# Mutating a minibinder against a Rieske protein

The target is a Rieske (2Fe-2S) protein from Alphaproteobacteria.

Target sequence: MPFHVVAQVSDIPVGQRKLVEVKGREVVIFNHEGEFFAVLNRCPHQGGRLCDGLLTVAITSNEPGHYEYIPERQVIRCPWHAWEFDIRTGKSWCEPDRVKVRTYKTEVLPGTKLVRGEYTAEIFPVKTENDYILIDA

Starting binder: DREELKRFVEWLEENYEYFVEKAKDKKKALEELKEYLDEGKEYIESGKKLKEPPEEFIRIANALVYLILNQ

Modelled complex:
Amino acid sequence: MPFHVVAQVSDIPVGQRKLVEVKGREVVIFNHEGEFFAVLNRCPHQGGRLCDGLLTVAITSNEPGHYEYIPERQVIRCPWHAWEFDIRTGKSWCEPDRVKVRTYKTEVLPGTKLVRGEYTAEIFPVKTENDYILIDA
Amino acid sequence: DREELKRFVEWLEENYEYFVEKAKDKKKALEELKEYLDEGKEYIESGKKLKEPPEEFIRIANALVYLILNQ
């Protein structure tokens, strides 16, 4: 899959997110603790907007009344019906083998590398002094 | 906020028969999920307060669904 430039790193401060459009699709990009994660914005359940959802830690249980947070696993919870998706794998929390949201690989590259023509920077204006986020859309 | 909770409770209700089918021998998890569903419906219909804050309600109900469908 070719990589596309979708944002400057400075557009998405730590703990924030940005909705971008690439190849006619909305993709939400999260900056979680300095790492970027990209998921398709449309919830696969019934089309809620994931960019409007809550980014939180996963919860699991082996029996009723006993619940554990999994702090190293983050989920995006759809604001429509509270479906939760792992931001790394896209797997839904409740039906991980049947329902998932599309995720995208991310890269961060300096503008100097992009102006040399090594990557597809279609219409996106690139400046050598900036750093950019690319996804494999 | 209240609309998100309403949609969530409606989703639980629409899919409750599916959860019954998948629960098999996990009767306690299904019973607790039913209590959450009934409580959520009463909150929406009559305004009776949830026993837990809405955020906790959603997190626990989702964990019960996970337990029923995956464990």

All structures and binding outcomes here are computed predictions, and none has been measured in an assay.

## E55Y/N62R

E55Y/N62R is predicted to weaken binding relative to the starting design, which remains the reference. In the reference, E55 on binder helix 3 forms a salt bridge with target R77, and binder N62 hydrogen bonds to the backbone of target A82. The mutant cannot be placed reliably. Removing an acid and adding a base may both be unfavorable near the target's arginine.

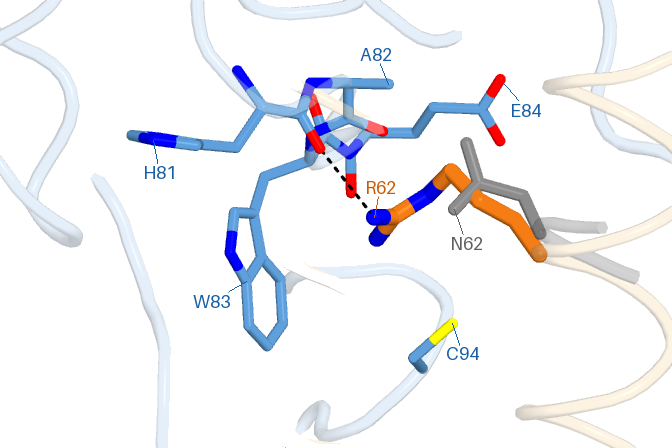
N62R near target H81, A82, W83 and E84, with the old side chain gray, the new one orange and target residues blue. Each close-up shows one of several predicted models, with close polar atoms joined by dashes; the text follows the consensus of the predictions, so the two can differ.

## I60K/N62D

The I60K/N62D mutant is expected to be a weaker binder than the reference. Its position on the target is uncertain. Lysine brings a charge where binder I60 lay against target Y67. Aspartate, unlike asparagine, has no side-chain hydrogen to donate, which could cost the bond to the target A82 backbone.

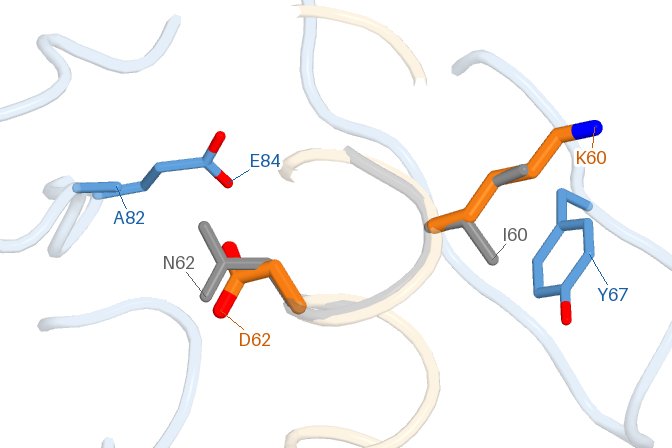
I60K/N62D overlaid on the reference pose, with target Y67, A82 and E84.

## Y66E/L67F

With Y66E/L67F, predicted binding weakens. In the reference, binder Y66 rests on target W93 and binder L67 lies along the target's N62–P64 loop. No dependable pose emerges for the mutant. Glutamate is plausibly a poor substitute for a ring beside tryptophan, though the two mutations cannot be separated.

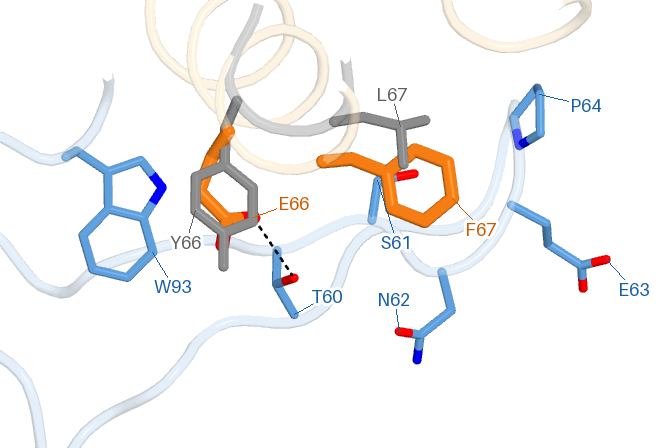
Y66E/L67F beside target T60–P64 and W93.

## W11L/L67N

W11L/L67N gives what is expected to be a weaker binder. W11, on binder helix 1, spans target H45, H81 and W83, an aromatic patch that leucine is probably too small to cover. Asparagine also offers less nonpolar surface to target P64. Both explanations are inferences, since the mutant has no well-defined placement.

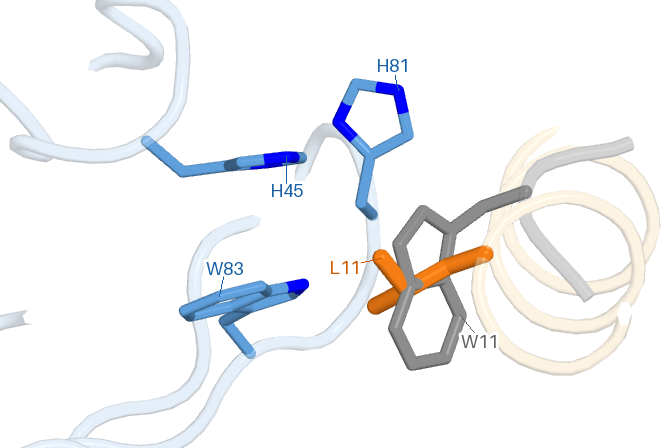
W11L with target H45, H81 and W83.

## E4K/A63V

Introducing E4K/A63V is predicted to weaken binding. Binder E4, on helix 1, pairs with target R77, so lysine could turn attraction into repulsion. Binder A63 sits against target Y67, where a branched valine may not fit. The modelled complex is too uncertain to check either idea.

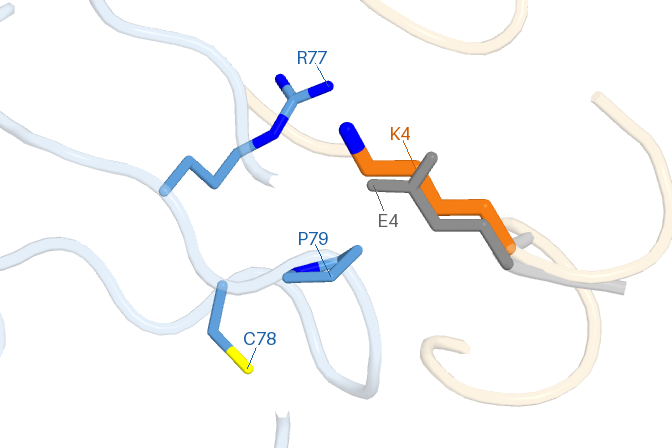
E4K superimposed on the reference pose, near target R77, C78 and P79.

## N62Q/L67Y

The N62Q/L67Y mutant is expected to be a much stronger binder and becomes the reference. Binder Q62 keeps the bond to the target A82 backbone and, being one carbon longer, also hydrogen bonds to target E84 and touches target W93. Binder Y67 extends the loop contact to target S61. Greater reach at either site could explain the gain.

Elsewhere, binder W11 meets target W93 and binder E56 bonds to target Y67, which loses its bond to binder E32. Binder E4 and I58 lose their contacts with target R77.

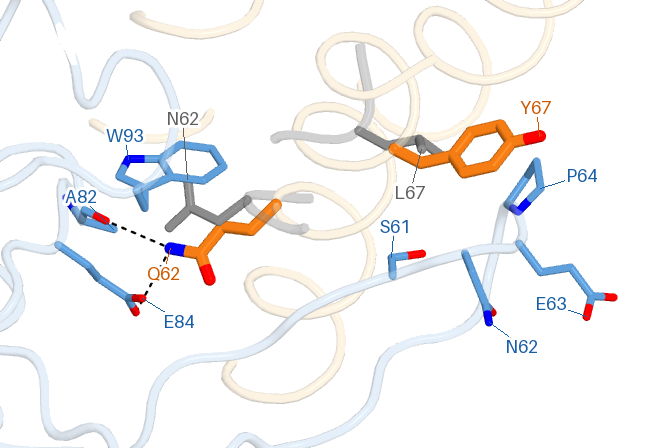
N62Q/L67Y among target S61–P64, A82, E84 and W93.

## Y18D/Y67N

Y18D/Y67N is predicted to weaken binding greatly against the new reference. Binder Y18, on helix 1, lies against target E95 and hydrogen bonds to it, whereas aspartate might repel that acid. Y67N removes the ring that covered target S61–P64. Without a trustworthy pose, the share of each is unclear.

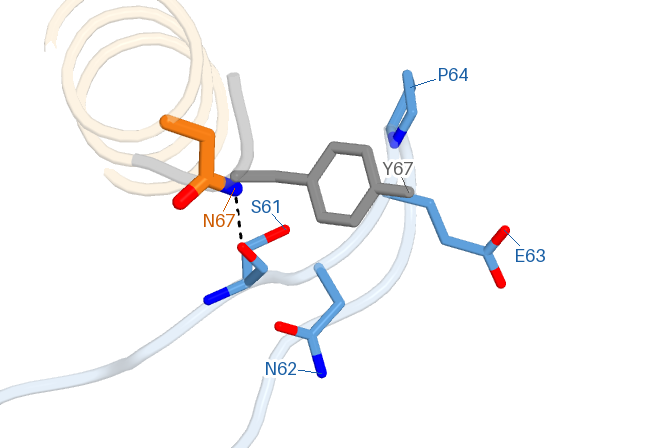
Y67N beside target S61, N62, E63 and P64.

## F8R/Q62N

A much weaker binder is expected from F8R/Q62N. Binder R8 touches target A82, as F8 did, and adds a bond to the target H81 backbone. Binder N62 still bonds to target A82 and E84, but both it and binder W11 lose contact with target W93, and W11 also leaves target H81. The polar contacts may not make up for the lost aromatic packing.

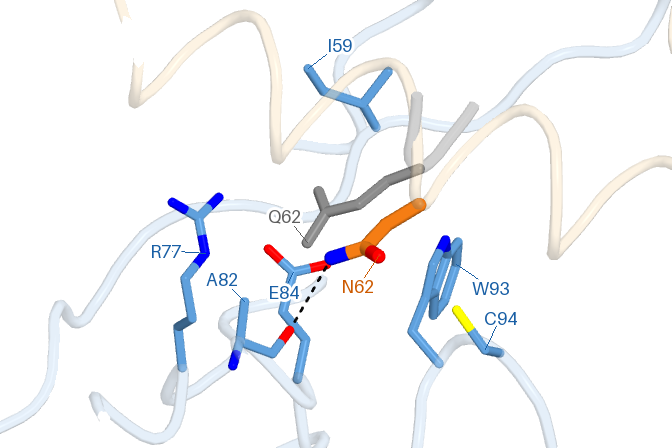
Q62N with target A82, E84, W93 and C94.

## E4L/Y67N

E4L/Y67N is predicted to strengthen binding, and both mutations join N62Q in the reference. Binder E4 touched only target P79, while L4 lies across target P79, W80, H81 and A82, a surface that seems to suit a nonpolar side chain. Binder N67 covers less of the loop than tyrosine but bonds to the target N62 backbone, and binder A63 and L64 now reach target G65. Asparagine is thus tolerated here, which suggests that Y18D was a major cost in Y18D/Y67N.

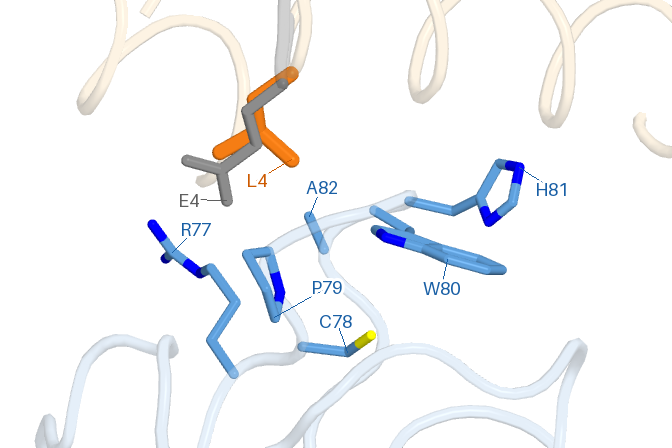
E4L alongside target R77–A82.

## L4Y/R59W

Predicted binding weakens sharply with L4Y/R59W. Binder R59, on helix 3, forms a salt bridge with target E84, bonds to the target V57 backbone and leans on target I59 and Y67, despite the like charge of target R77 nearby. Tryptophan cannot keep the salt bridge, and tyrosine may fit binder position 4 less well than leucine. The mutant finds no convincing pose.

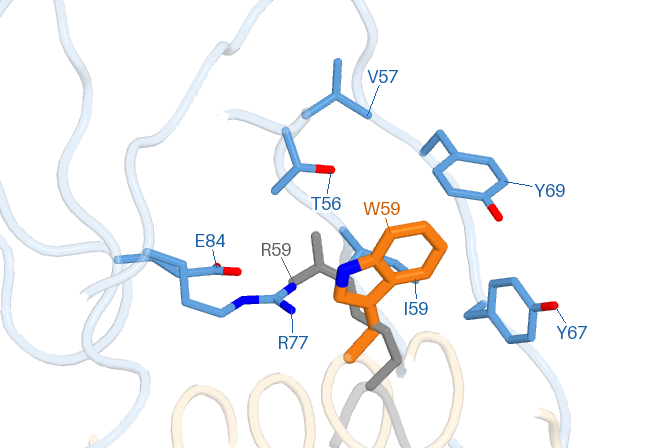
R59W among target V57, I59, Y67, R77 and E84.

## Y18R/E32L

The Y18R/E32L mutant is expected to be a far weaker binder. Locally it looks reasonable: binder R18 replaces tyrosine's hydrogen bond to target E95 with a salt bridge, and L32 on binder helix 2 rests on target P64, which E32 only grazed. However, R18 also lies near target R98, and the whole binder shifts. Helix 2 gains contact with target P64, while binder L4 and R7 lose interactions with target P79 and binder F8 leaves target A82. Loosening helix 1 probably outweighs the local gains.

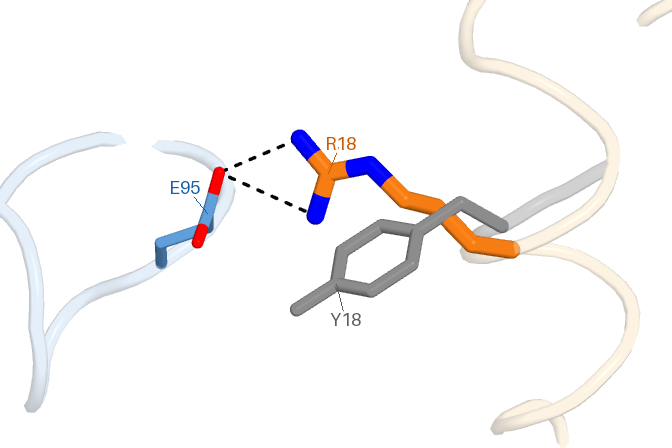
Y18R and target E95, with the reference binder overlaid on the new pose.

## Q62N/N67Q

Q62N/N67Q is predicted to weaken binding substantially. Both side chains remain amides, but their lengths are exchanged, and the binder can no longer be positioned with confidence. Binder Q62 reached target E84 and W93, and binder N67 bonded to the target N62 backbone, so length may matter at either site.

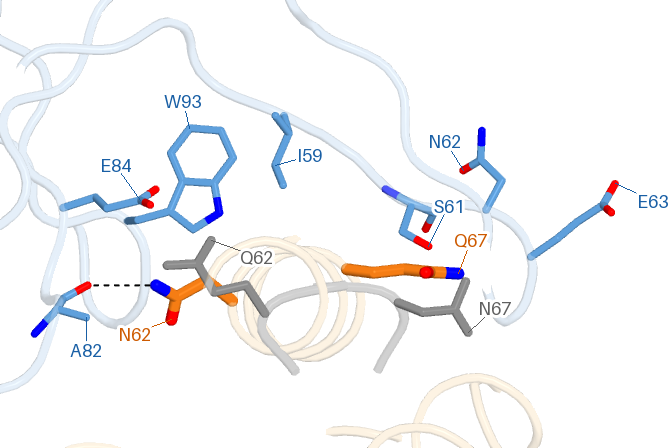
Q62N/N67Q near target S61–E63, A82, E84 and W93.

## A63M/V65R

A63M/V65R is expected to make a much weaker binder. Binder A63 tucks against target G65, H66 and Y67, likely leaving little room for methionine. V65R puts a long, charged side chain where valine met target W93. Crowding is only a guess, because the mutant's placement is unreliable.

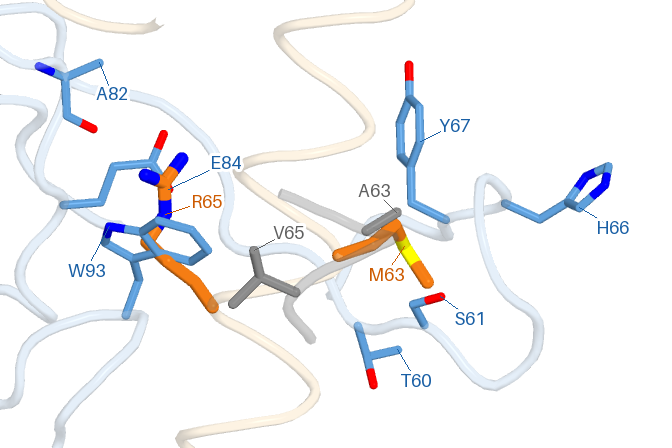
A63M/V65R laid over the reference pose, with target S61, H66, Y67 and W93.

## A61L/N67Y

With A61L/N67Y, the design is expected to be a stronger binder, and it becomes the reference. Binder Y67 gives up asparagine's backbone bond and lies along target N62, E63 and P64. Binder F8 gains contact with target H81, binder W11 bonds to target H45 and binder A29 reaches target P64, while some packing on target G65 and E95 is lost. Binder position 61 has no consistent target contact before or after, so the contacts do not explain any contribution from A61L.

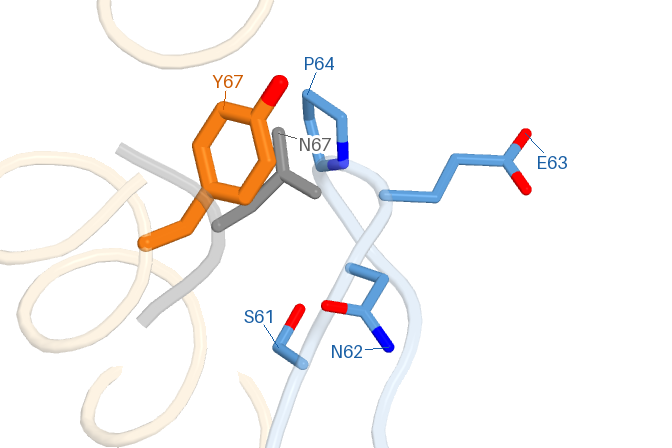
N67Y along target S61–P64.

## L4Y/F8L

L4Y/F8L is predicted to weaken binding. Both binder positions keep target A82 but lose target H81, and binder W11 separates from target W93. The original arrangement of leucine and phenylalanine appears to match this patch more closely.

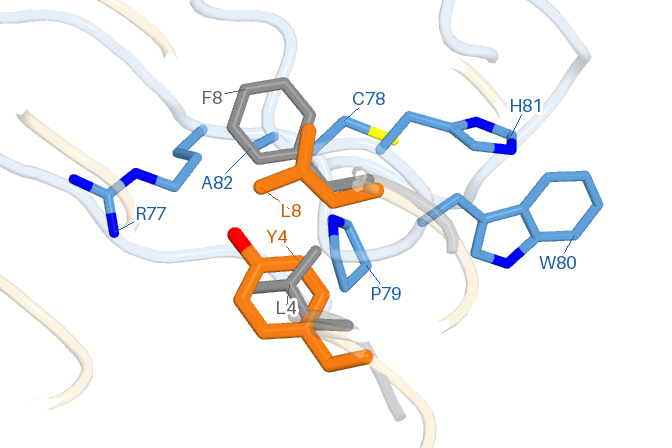
L4Y/F8L facing target P79, W80, H81 and A82.

## Y66F/Y67F

Y66F/Y67F leaves predicted binding about unchanged, so the reference stays. Binder F66 still touches target T60, S61 and W93, and binder F67 still covers target N62–P64. The bonds from binder Y66 to target T60 and from binder Q71 to target N62 disappear at little apparent cost, suggesting that the rings matter more than their hydroxyls.

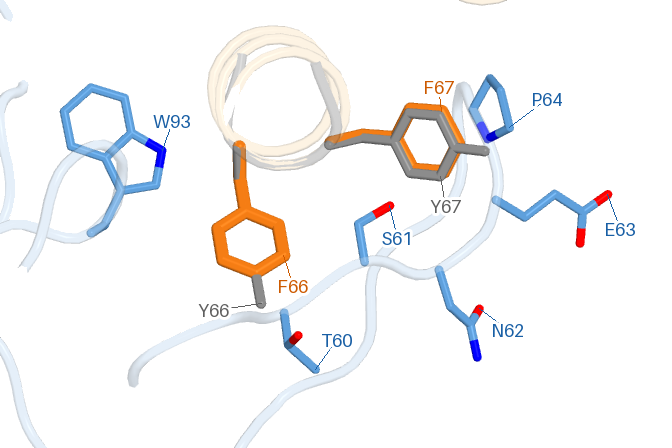
Y66F/Y67F with target T60–P64 and W93.

## E32P/L64F

The E32P/L64F mutant is expected to bind about as well as the reference and is not kept. Binder P32 loses glutamate's contacts with target P64 and the G65 backbone. Binder F64 touches both residues, where leucine met only P64. Gains and losses around this loop may cancel.

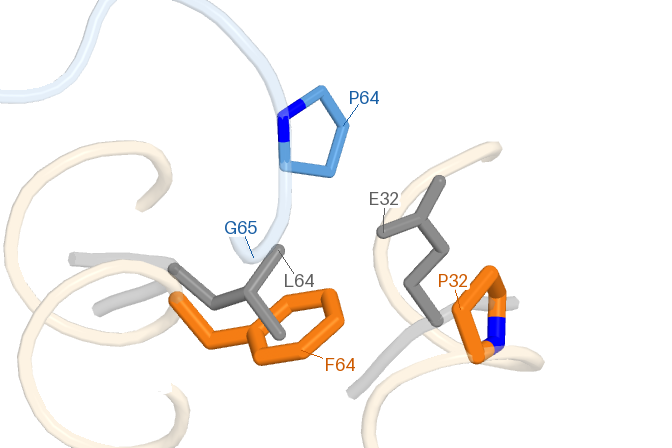
E32P/L64F near target P64 and G65.

## F8A/Q62N

F8A/Q62N is predicted to weaken binding greatly. Binder A8 keeps target H81 but no longer reaches target A82. Binder N62 retains its contacts with target A82 and W93 but lacks glutamine's bond to target E84, and binder W11 loses target W93. Either shortened side chain could be responsible.

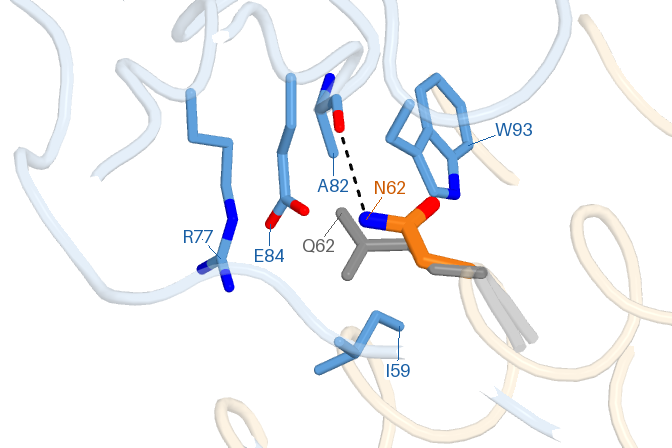
Q62N surrounded by target I59, R77, A82, E84 and W93.

## The final design: E4L/A61L/N62Q/L67Y

The best design carries E4L/A61L/N62Q/L67Y and is expected to be a much stronger binder than the starting design, with a confidently modelled interface.

Final sequence: DRELLKRFVEWLEENYEYFVEKAKDKKKALEELKEYLDEGKEYIESGKKLKEPPEEFIRILQALVYYILNQ

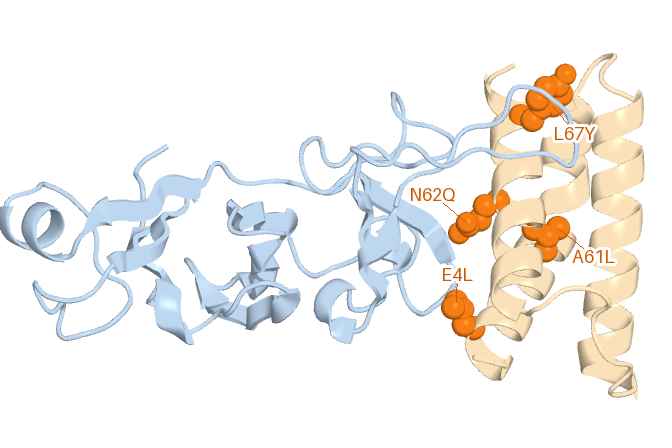
The final complex, with the target pale blue, the binder pale orange and side chains that differ from the start shown as orange spheres.

On binder helix 1, the predictions favor nonpolar and aromatic cover for target P79–W83: leucine at 4, phenylalanine at 8 and tryptophan at 11. Binder R7 bonds to the backbone of that stretch, and binder Y18 gives target E95 a neutral hydrogen-bond partner.

On binder helix 3, they favor R59 to pair with target E84 and Q62 to link target A82, E84 and W93. Every mutant returning Q62 to asparagine is predicted to bind much more weakly, although each carries a second mutation. Binder I60 and the small A63 sit against target Y67, binder V65 and a ring at 66 meet target W93, and a ring at binder position 67 covers the target N62–P64 loop. Phenylalanine serves about as well as tyrosine for these two rings, and asparagine can also work at 67.

The predictions disfavor mutants that put new charges at binder positions 8, 18, 60, 62, 65 or 66, enlarge A63, or shrink F8 or W11. Because all mutations come in pairs, these position-by-position preferences remain inferences.